A binder for this site on the HMA domain-containing protein from Cytophagales faces a chemically mixed surface: exposed hydrophobic side chains lie beside arginines, acidic loop residues and backbone groups able to form hydrogen bonds. The problem is to cover the greasy parts while accommodating the polar ones, here with a 112-residue nanobody. All structures and binding effects described are computed, and however plausible, none has been measured.

Target sequence: MHIGTHALDILVFKTSVHSPSDVVRLEDLLETDDRILRWNVDLEDVDKVLRIVSNTLTAPDVIRLLGAKGFTCEELPD

Starting nanobody: EVQLVESGGGLVQAGGSLRLSCVASGISVSREPLAWYRQPPGNERDWVATIAKPVKQYADSVKGRFTVSRDNAKNTLYLQMNSLEPEDTATYYCWDLWYDIWGQGTLVTVSS

Computed backbone of the complex, before any changes:
Amino acid sequence: MHIGTHALDILVFKTSVHSPSDVVRLEDLLETDDRILRWNVDLEDVDKVLRIVSNTLTAPDVIRLLGAKGFTCEELPD
Amino acid sequence: EVQLVESGGGLVQAGGSLRLSCVASGISVSREPLAWYRQPPGNERDWVATIAKPVKQYADSVKGRFTVSRDNAKNTLYLQMNSLEPEDTATYYCWDLWYDIWGQGTLVTVSS
């Protein structure tokens, strides 16, 4: 049984982010978007996992946002 | 290690007020999506409130009576509870959504 309901969830993605310059570009994208409430990218994970919390963005929205900047981005099941 | 420690629970009469504290370590409350949950006796944990950056959200049952806030200097999350009702009796927990870490809880008993 799920422990209660919370208003926010973590969106999780496999990405093509791999270099420090990629992270700078990603930071520039995500830190300037007020819809992004918390994020990180795990470069030590083979999938370069991106985790995002947003109150308005959906997983497809994030995929489009990253895709527009040249990153591949695929939602991972939780 | 991320730890959350709740305090401030106790016995209060209906109509009264109480402020709960959740002191965090290993994280910064300013950046974390944090929430309050409560577990009434013999029941499941129910969501109460969430704070993530400037966004604050509340369960319908507490909206207008409870306020979530934080003090970044003390690395502490607060739940201000006003106009308390006996139905608010529960163990209250703070929760870090990002790390999936719970505190130990603090008991609030509202008497009529």

Numbering runs sequentially along each chain and follows no antibody scheme. In the starting model, the binder's CDR1 meets target Arg38, CDR2 lies over Leu8 and Leu37, CDR3 rests on the strands, and framework residues touch the target's N-terminal segment. This design is the current lead until a candidate surpasses it.

The first candidate is L97F + Y99L, both in CDR3. Binder Leu97 packs against target Leu8, Ile10 and Val53, while Tyr99 only grazes Arg38. Predicted binding is greatly reduced, and no reliable pose emerges. A phenyl ring may be too bulky at 97, though the loss of the tyrosine could also matter.

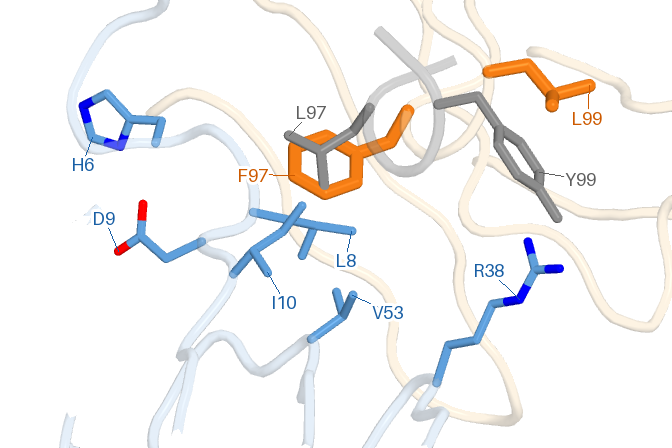
L97F + Y99L near target Leu8, Ile10, Arg38 and Val53, with old side chains in gray, new ones in orange and target residues in blue. These views use one predicted model apiece and draw its polar contacts as dashes; some don't hold up in repeat predictions, and the text doesn't count them.

T50Q + K53L alters CDR2, where Thr50 rests on target Leu8, and Lys53 lies against Leu37 and hydrogen-bonds to the Ile36 backbone. The pair reduces predicted binding and leaves the pose uncertain. Leucine cannot make a side-chain hydrogen bond, and glutamine may overfill the threonine's space; either could be responsible.

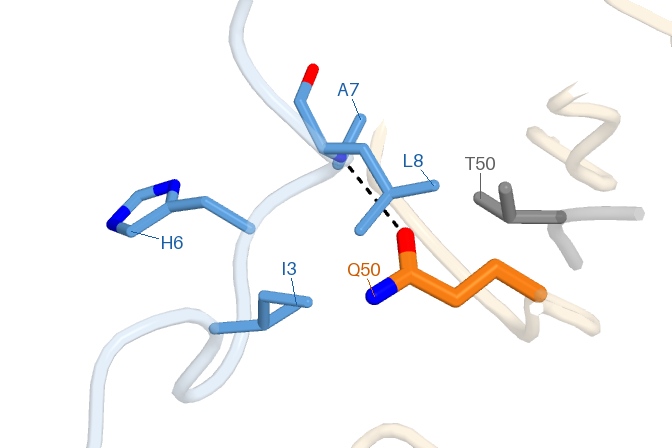
T50Q beside target Ile3, His6, Ala7 and Leu8.

W98H replaces the CDR3 tryptophan that covers target Ile10, Arg38, Trp39, Asn40, Arg51 and Val53 and makes a backbone hydrogen bond to Arg51. Predicted binding is sharply reduced, with no dependable placement. Since this change stands alone, the broad indole looks important: a smaller, more polar imidazole probably cannot span the same surface.

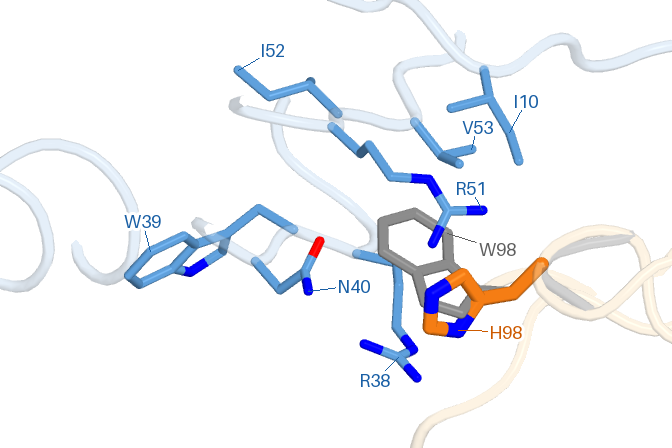
W98H laid onto the lead's pose, among target Ile10, Arg38, Trp39, Asn40, Arg51 and Val53.

R31I + P54M + L97Q touches all three CDRs. Binder Arg31 makes a backbone hydrogen bond to target Arg38 but also brings a like charge close to it; Pro54 has no lasting contact, and Leu97 sits on Leu8, Ile10 and Val53. Predicted binding improves, and all three changes enter the current lead. Ile31 merely brushes Leu37 and Arg38, Met54 stays clear, and Gln97 packs on Ala7 and Leu8 while hydrogen-bonding to the Leu8 backbone. Binder Pro33 gains contact with Val53 and Trp95 with Ile3 and Ala7, while Trp98 leaves Ile10. Relieved repulsion and the new hydrogen bond are both plausible contributors.

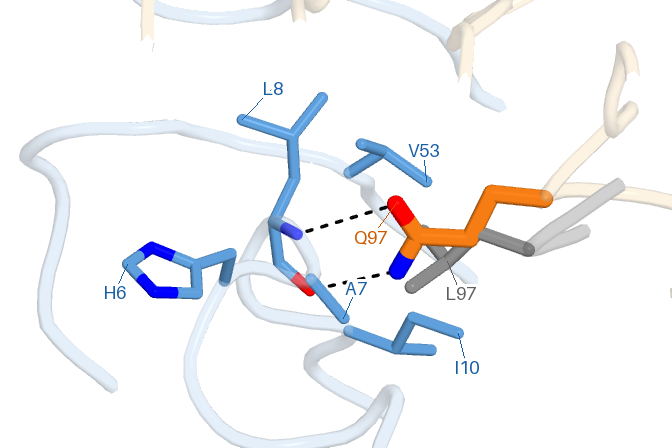
L97Q with target His6, Ala7, Leu8, Ile10 and Val53.

In I31V + V55I + Q57L, binder Val55 starts out against target Leu37, with Ile31 lightly touching Leu37 and Arg38, and Gln57 lightly touching Leu8 and Asn55. The result is reduced predicted binding. Ile55 reaches Asn55 as well as Leu37, and the other two positions remain marginal, so the contacts do not explain the loss.

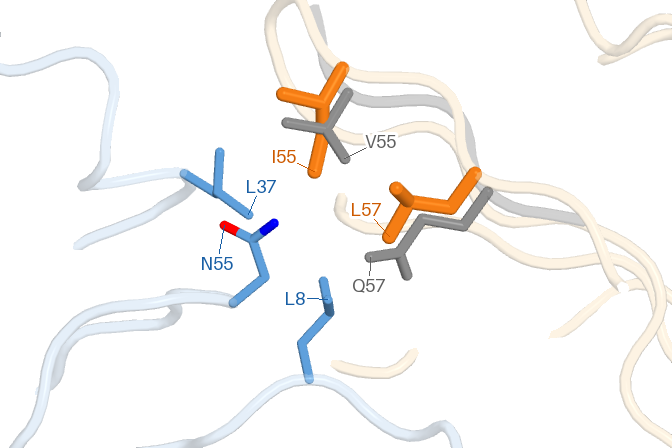
V55I + Q57L facing target Leu8, Leu37 and Asn55.

Q97V + Y99Q exchanges the glutamine that engages target Ala7 and Leu8, along with the tyrosine at the edge of Arg38. Predicted binding is much reduced, and the complex has no trustworthy pose. Valine cannot offer a side-chain hydrogen bond to Leu8, although position 99 may share the blame.

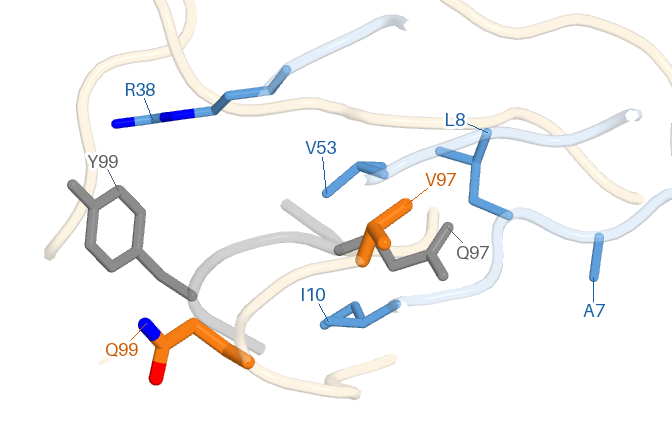
Q97V + Y99Q near target Ala7, Leu8, Ile10, Arg38 and Val53.

M54K + Q57L concerns CDR2, where Met54 has no regular partner and Gln57 skims target Leu8 and Asn55. Here predicted binding is improved, and the pair joins the current lead. Lys54 just reaches Asp34, and Leu57 just reaches Leu8. A positive charge near the acidic loop is an appealing explanation, but the contacts are faint and neither change is tested alone.

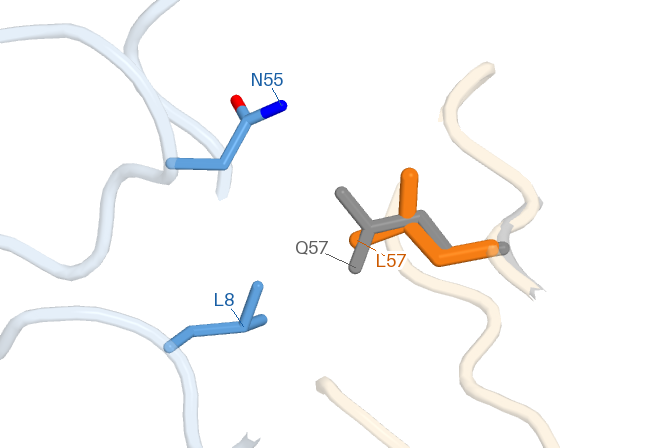
Q57L beside target Leu8 and Asn55.

The next candidate is I31E + E32D + V55Y. Binder Glu32 forms a salt bridge with target Arg38; Ile31 lies loosely by Leu37 and Arg38, and Val55 now only grazes Leu37 and Asn55. A large reduction in predicted binding follows, without a settled pose. Aspartate keeps the charge but may be too short for the bridge, and tyrosine may crowd Leu37.

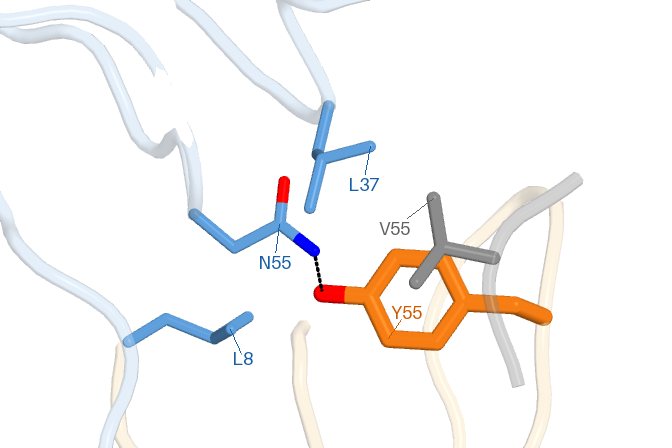
V55Y near target Leu8, Leu37 and Asn55.

K53H + K54Y replaces two CDR2 lysines, the first engaging target Ile36 and Leu37, the second just touching Asp34. Predicted binding is strongly reduced. His53 keeps Leu37 but loses the Ile36 backbone hydrogen bond, while Tyr54 packs on Asp34 and bonds to its backbone. These new contacts apparently do not compensate for that lost bond and the positive charge removed beside an acidic loop.

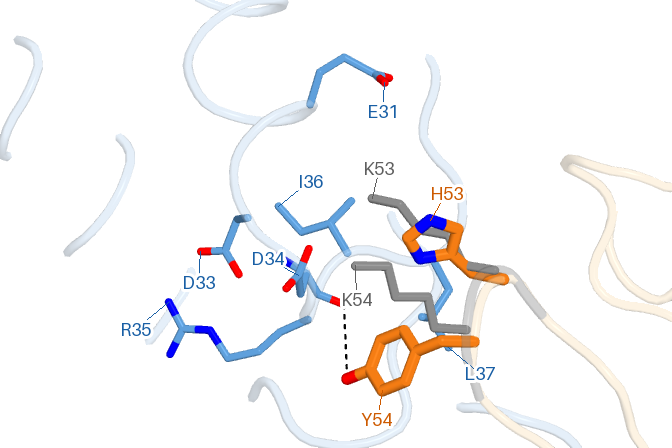
K53H + K54Y along target Glu31, Asp33, Asp34, Ile36 and Leu37.

I31R + K54D + Q97E changes charge at three positions: Ile31 near target Leu37 and Arg38, Lys54 near Asp34, and Gln97 on Ala7 and Leu8. The combination greatly reduces predicted binding. Arg31 again presses a like charge against Arg38, Asp54 has no persistent contact, and Glu97 retains the glutamine's packing and hydrogen bond. Unfavorable electrostatics is the likely cause, though it cannot be assigned to one position.

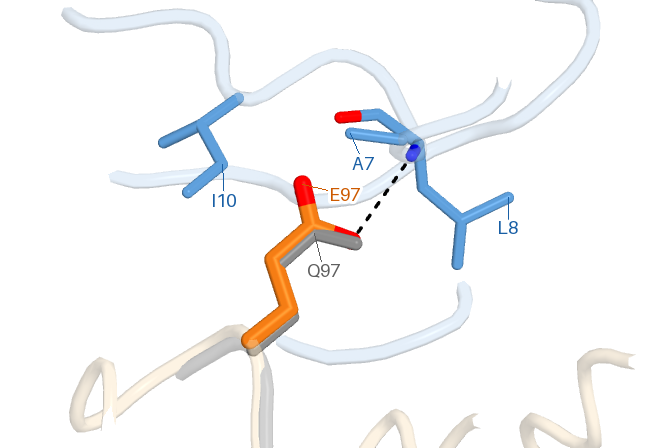
Q97E with target Ala7, Leu8 and Ile10.

E32I + A52L + V55N involves the salt bridge from Glu32 to target Arg38, the packing of Ala52 on Leu37, and the light touch of Val55 on Leu37 and Asn55. Predicted binding is reduced by a wide margin, and no convincing pose is found. Isoleucine cannot pair with arginine, and leucine may not fit where alanine did.

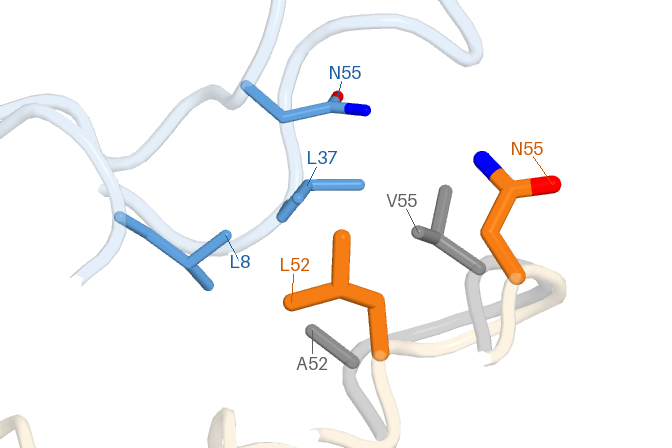
A52L + V55N laid onto the lead's pose, by target Leu8, Leu37 and Asn55.

For A52V + L57M + Y99R, Ala52 begins against target Leu37, with Leu57 at the fringe of Leu8 and Tyr99 at the fringe of Arg38. Predicted binding is heavily reduced. Val52 still meets Leu37 and Met57 packs on Leu8, but Arg99 brings positive charge close to Arg38. Elsewhere, binder Val55 gains Asn55 and Trp98 regains Ile10, while Pro33 loses Val53, Thr50 loses Leu8 and Trp95 loses Ala7. Repulsion, or added bulk at 52, may shift the binder.

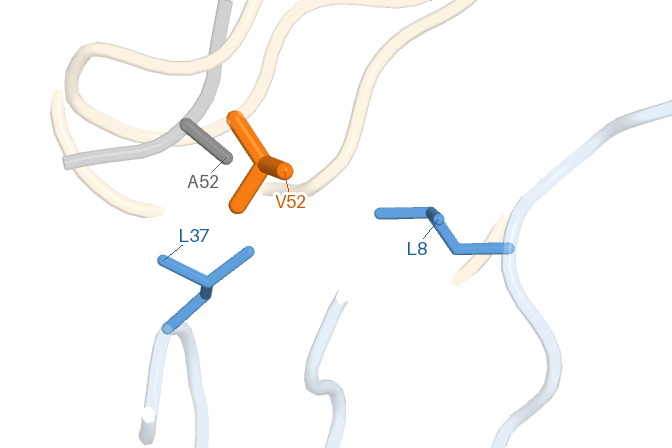
A52V beside target Leu8 and Leu37.

V55L lengthens the CDR2 residue that is only just in reach of target Leu37 and Asn55. This improves predicted binding, and the change is carried into the current lead. Leu55 packs against both residues, probably filling a gap. Ile55 made the same contacts in a losing candidate, so either side-chain shape matters or the accompanying changes masked a benefit.

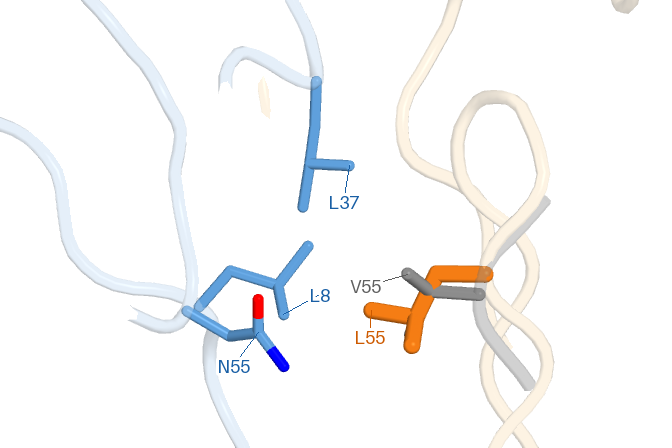
V55L against target Leu8, Leu37 and Asn55.

K53Y replaces a lysine that, in the current lead, packs on target Leu37 and hydrogen-bonds to the backbones of Glu31, Asp33 and Ile36. Predicted binding is reduced. Tyr53 packs on Asp34 and Leu37 and bonds to Asp34, but the backbone bonds vanish. An ammonium group can donate to several carbonyls at once, which probably suits this loop better than a hydroxyl does.

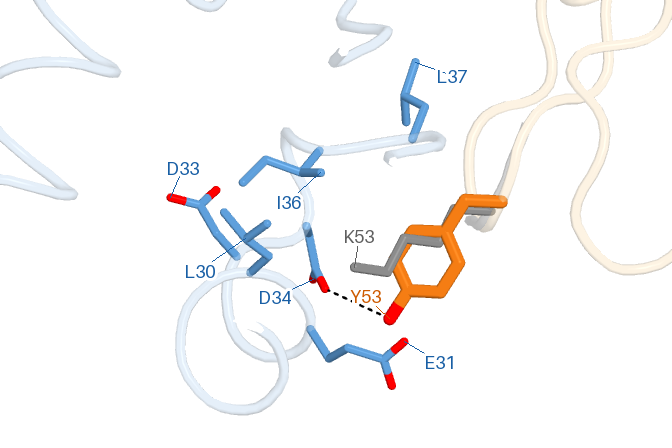
K53Y among target Glu31, Asp33, Asp34, Ile36 and Leu37.

P33F + A52W puts aromatic rings in place of Pro33, which rests on target Arg38 and Val53, and Ala52, which rests on Leu37. The reduction in predicted binding is large, and the pose is unresolved. Both sites already lie against the target, so crowding seems likely.

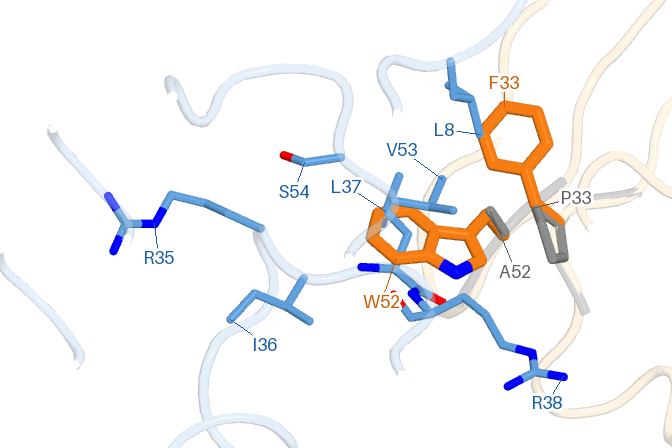
P33F + A52W laid onto the lead's pose, near target Leu8, Leu37, Arg38 and Val53.

A52G removes only the methyl group that meets target Leu37. Predicted binding is greatly reduced, with no reliable pose. Glycine may leave a cavity or loosen CDR2. Candidates with larger residues here also lose, suggesting a close fit for alanine, though each of those carries other changes.

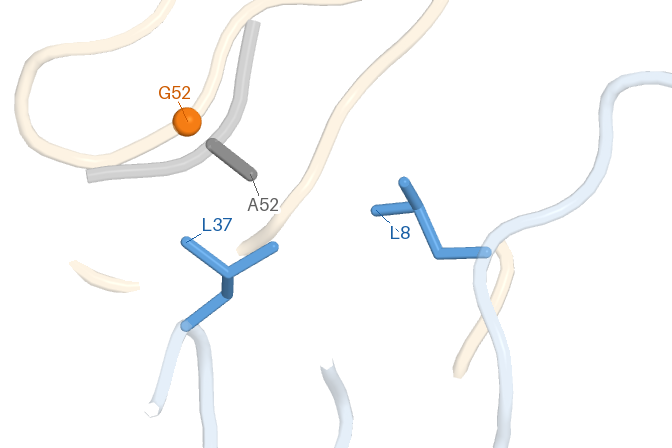
A52G laid onto the lead's pose, beside target Leu8 and Leu37.

I31P + L55P + Y99F alters Leu55, packed on target Leu37 and Asn55, together with Ile31 and Tyr99, both at the margin of Arg38. Predicted binding is severely reduced, and the binder finds no clear placement. The prolines may distort their loops, and Pro55 would probably give up the leucine's reach.

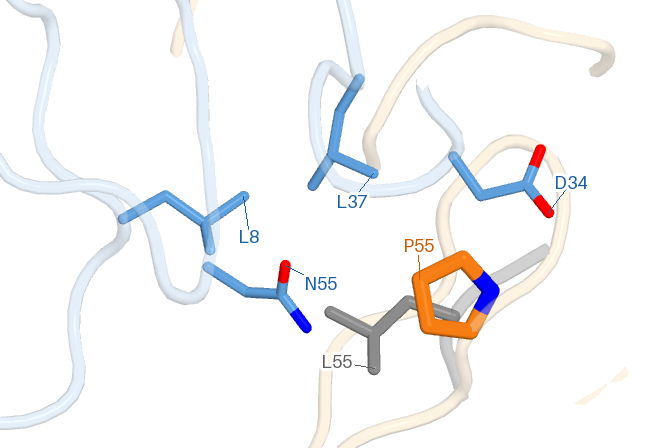
L55P near target Leu8, Asp34, Leu37 and Asn55.

In T50D + W95V + Y99D, the original residues are Thr50 on target Leu8, Trp95 on Ile3 and Ala7, and Tyr99 brushing Arg38. Predicted binding is much reduced. Asp50 keeps Leu8, and both it and binder Tyr37 hydrogen-bond to His6, but Val95 and Asp99 make no lasting contact. Tyr37 also leaves Ile3, and Lys53 loses its bonds to Glu31 and Asp33. The lost packing and backbone bonds probably outweigh the gains at His6.

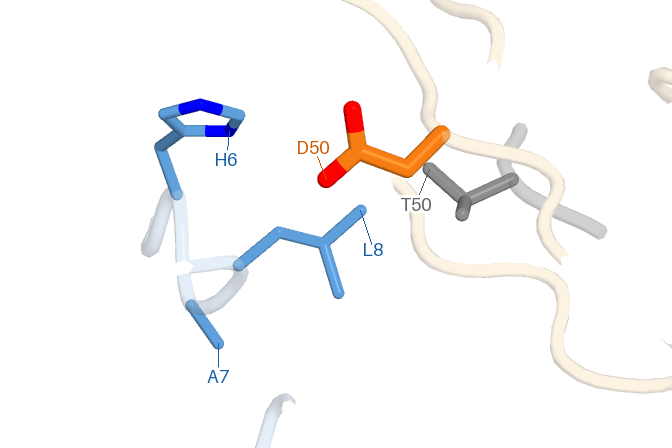
T50D with target His6, Ala7 and Leu8.

The best design carries R31I + P54K + V55L + Q57L + L97Q. Its predicted binding is greatly improved over the start, and its modelled interface, in which Lys54 forms a salt bridge with target Asp34, is of moderate confidence.

Final nanobody: EVQLVESGGGLVQAGGSLRLSCVASGISVSIEPLAWYRQPPGNERDWVATIAKKLKLYADSVKGRFTVSRDNAKNTLYLQMNSLEPEDTATYYCWDQWYDIWGQGTLVTVSS

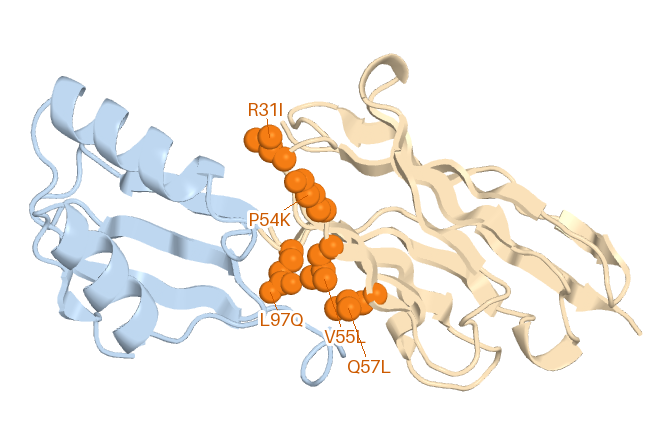
The whole final complex, with the target in pale blue, the binder in pale orange and side chains that differ from the start as orange spheres.

For this target, the predictions favor a broad aromatic at binder position 98, with tryptophan covering the strand surface from Arg38 to Val53. Around target Leu37, they favor alanine at 52 and leucine at 55, and at 53 a lysine that can bond to the backbones of Glu31, Asp33 and Ile36. These four preferences rest on single changes.

With less certainty, the predictions favor Glu32 opposite target Arg38, Lys54 opposite Asp34, and Gln97 bonding to the Leu8 backbone. Compact Pro33 and Thr50 complete the packing, while binder Tyr37, Trp47, Trp95 and Trp102 cover the target's N-terminal segment. Every candidate that replaces Tyr99 fares poorly despite its slight contact, though it is never changed alone. The things to avoid appear to be positive charge near Arg38, loss of the lysines facing the acidic loop, glycine or extra bulk at 52, and smaller replacements for the interface tryptophans.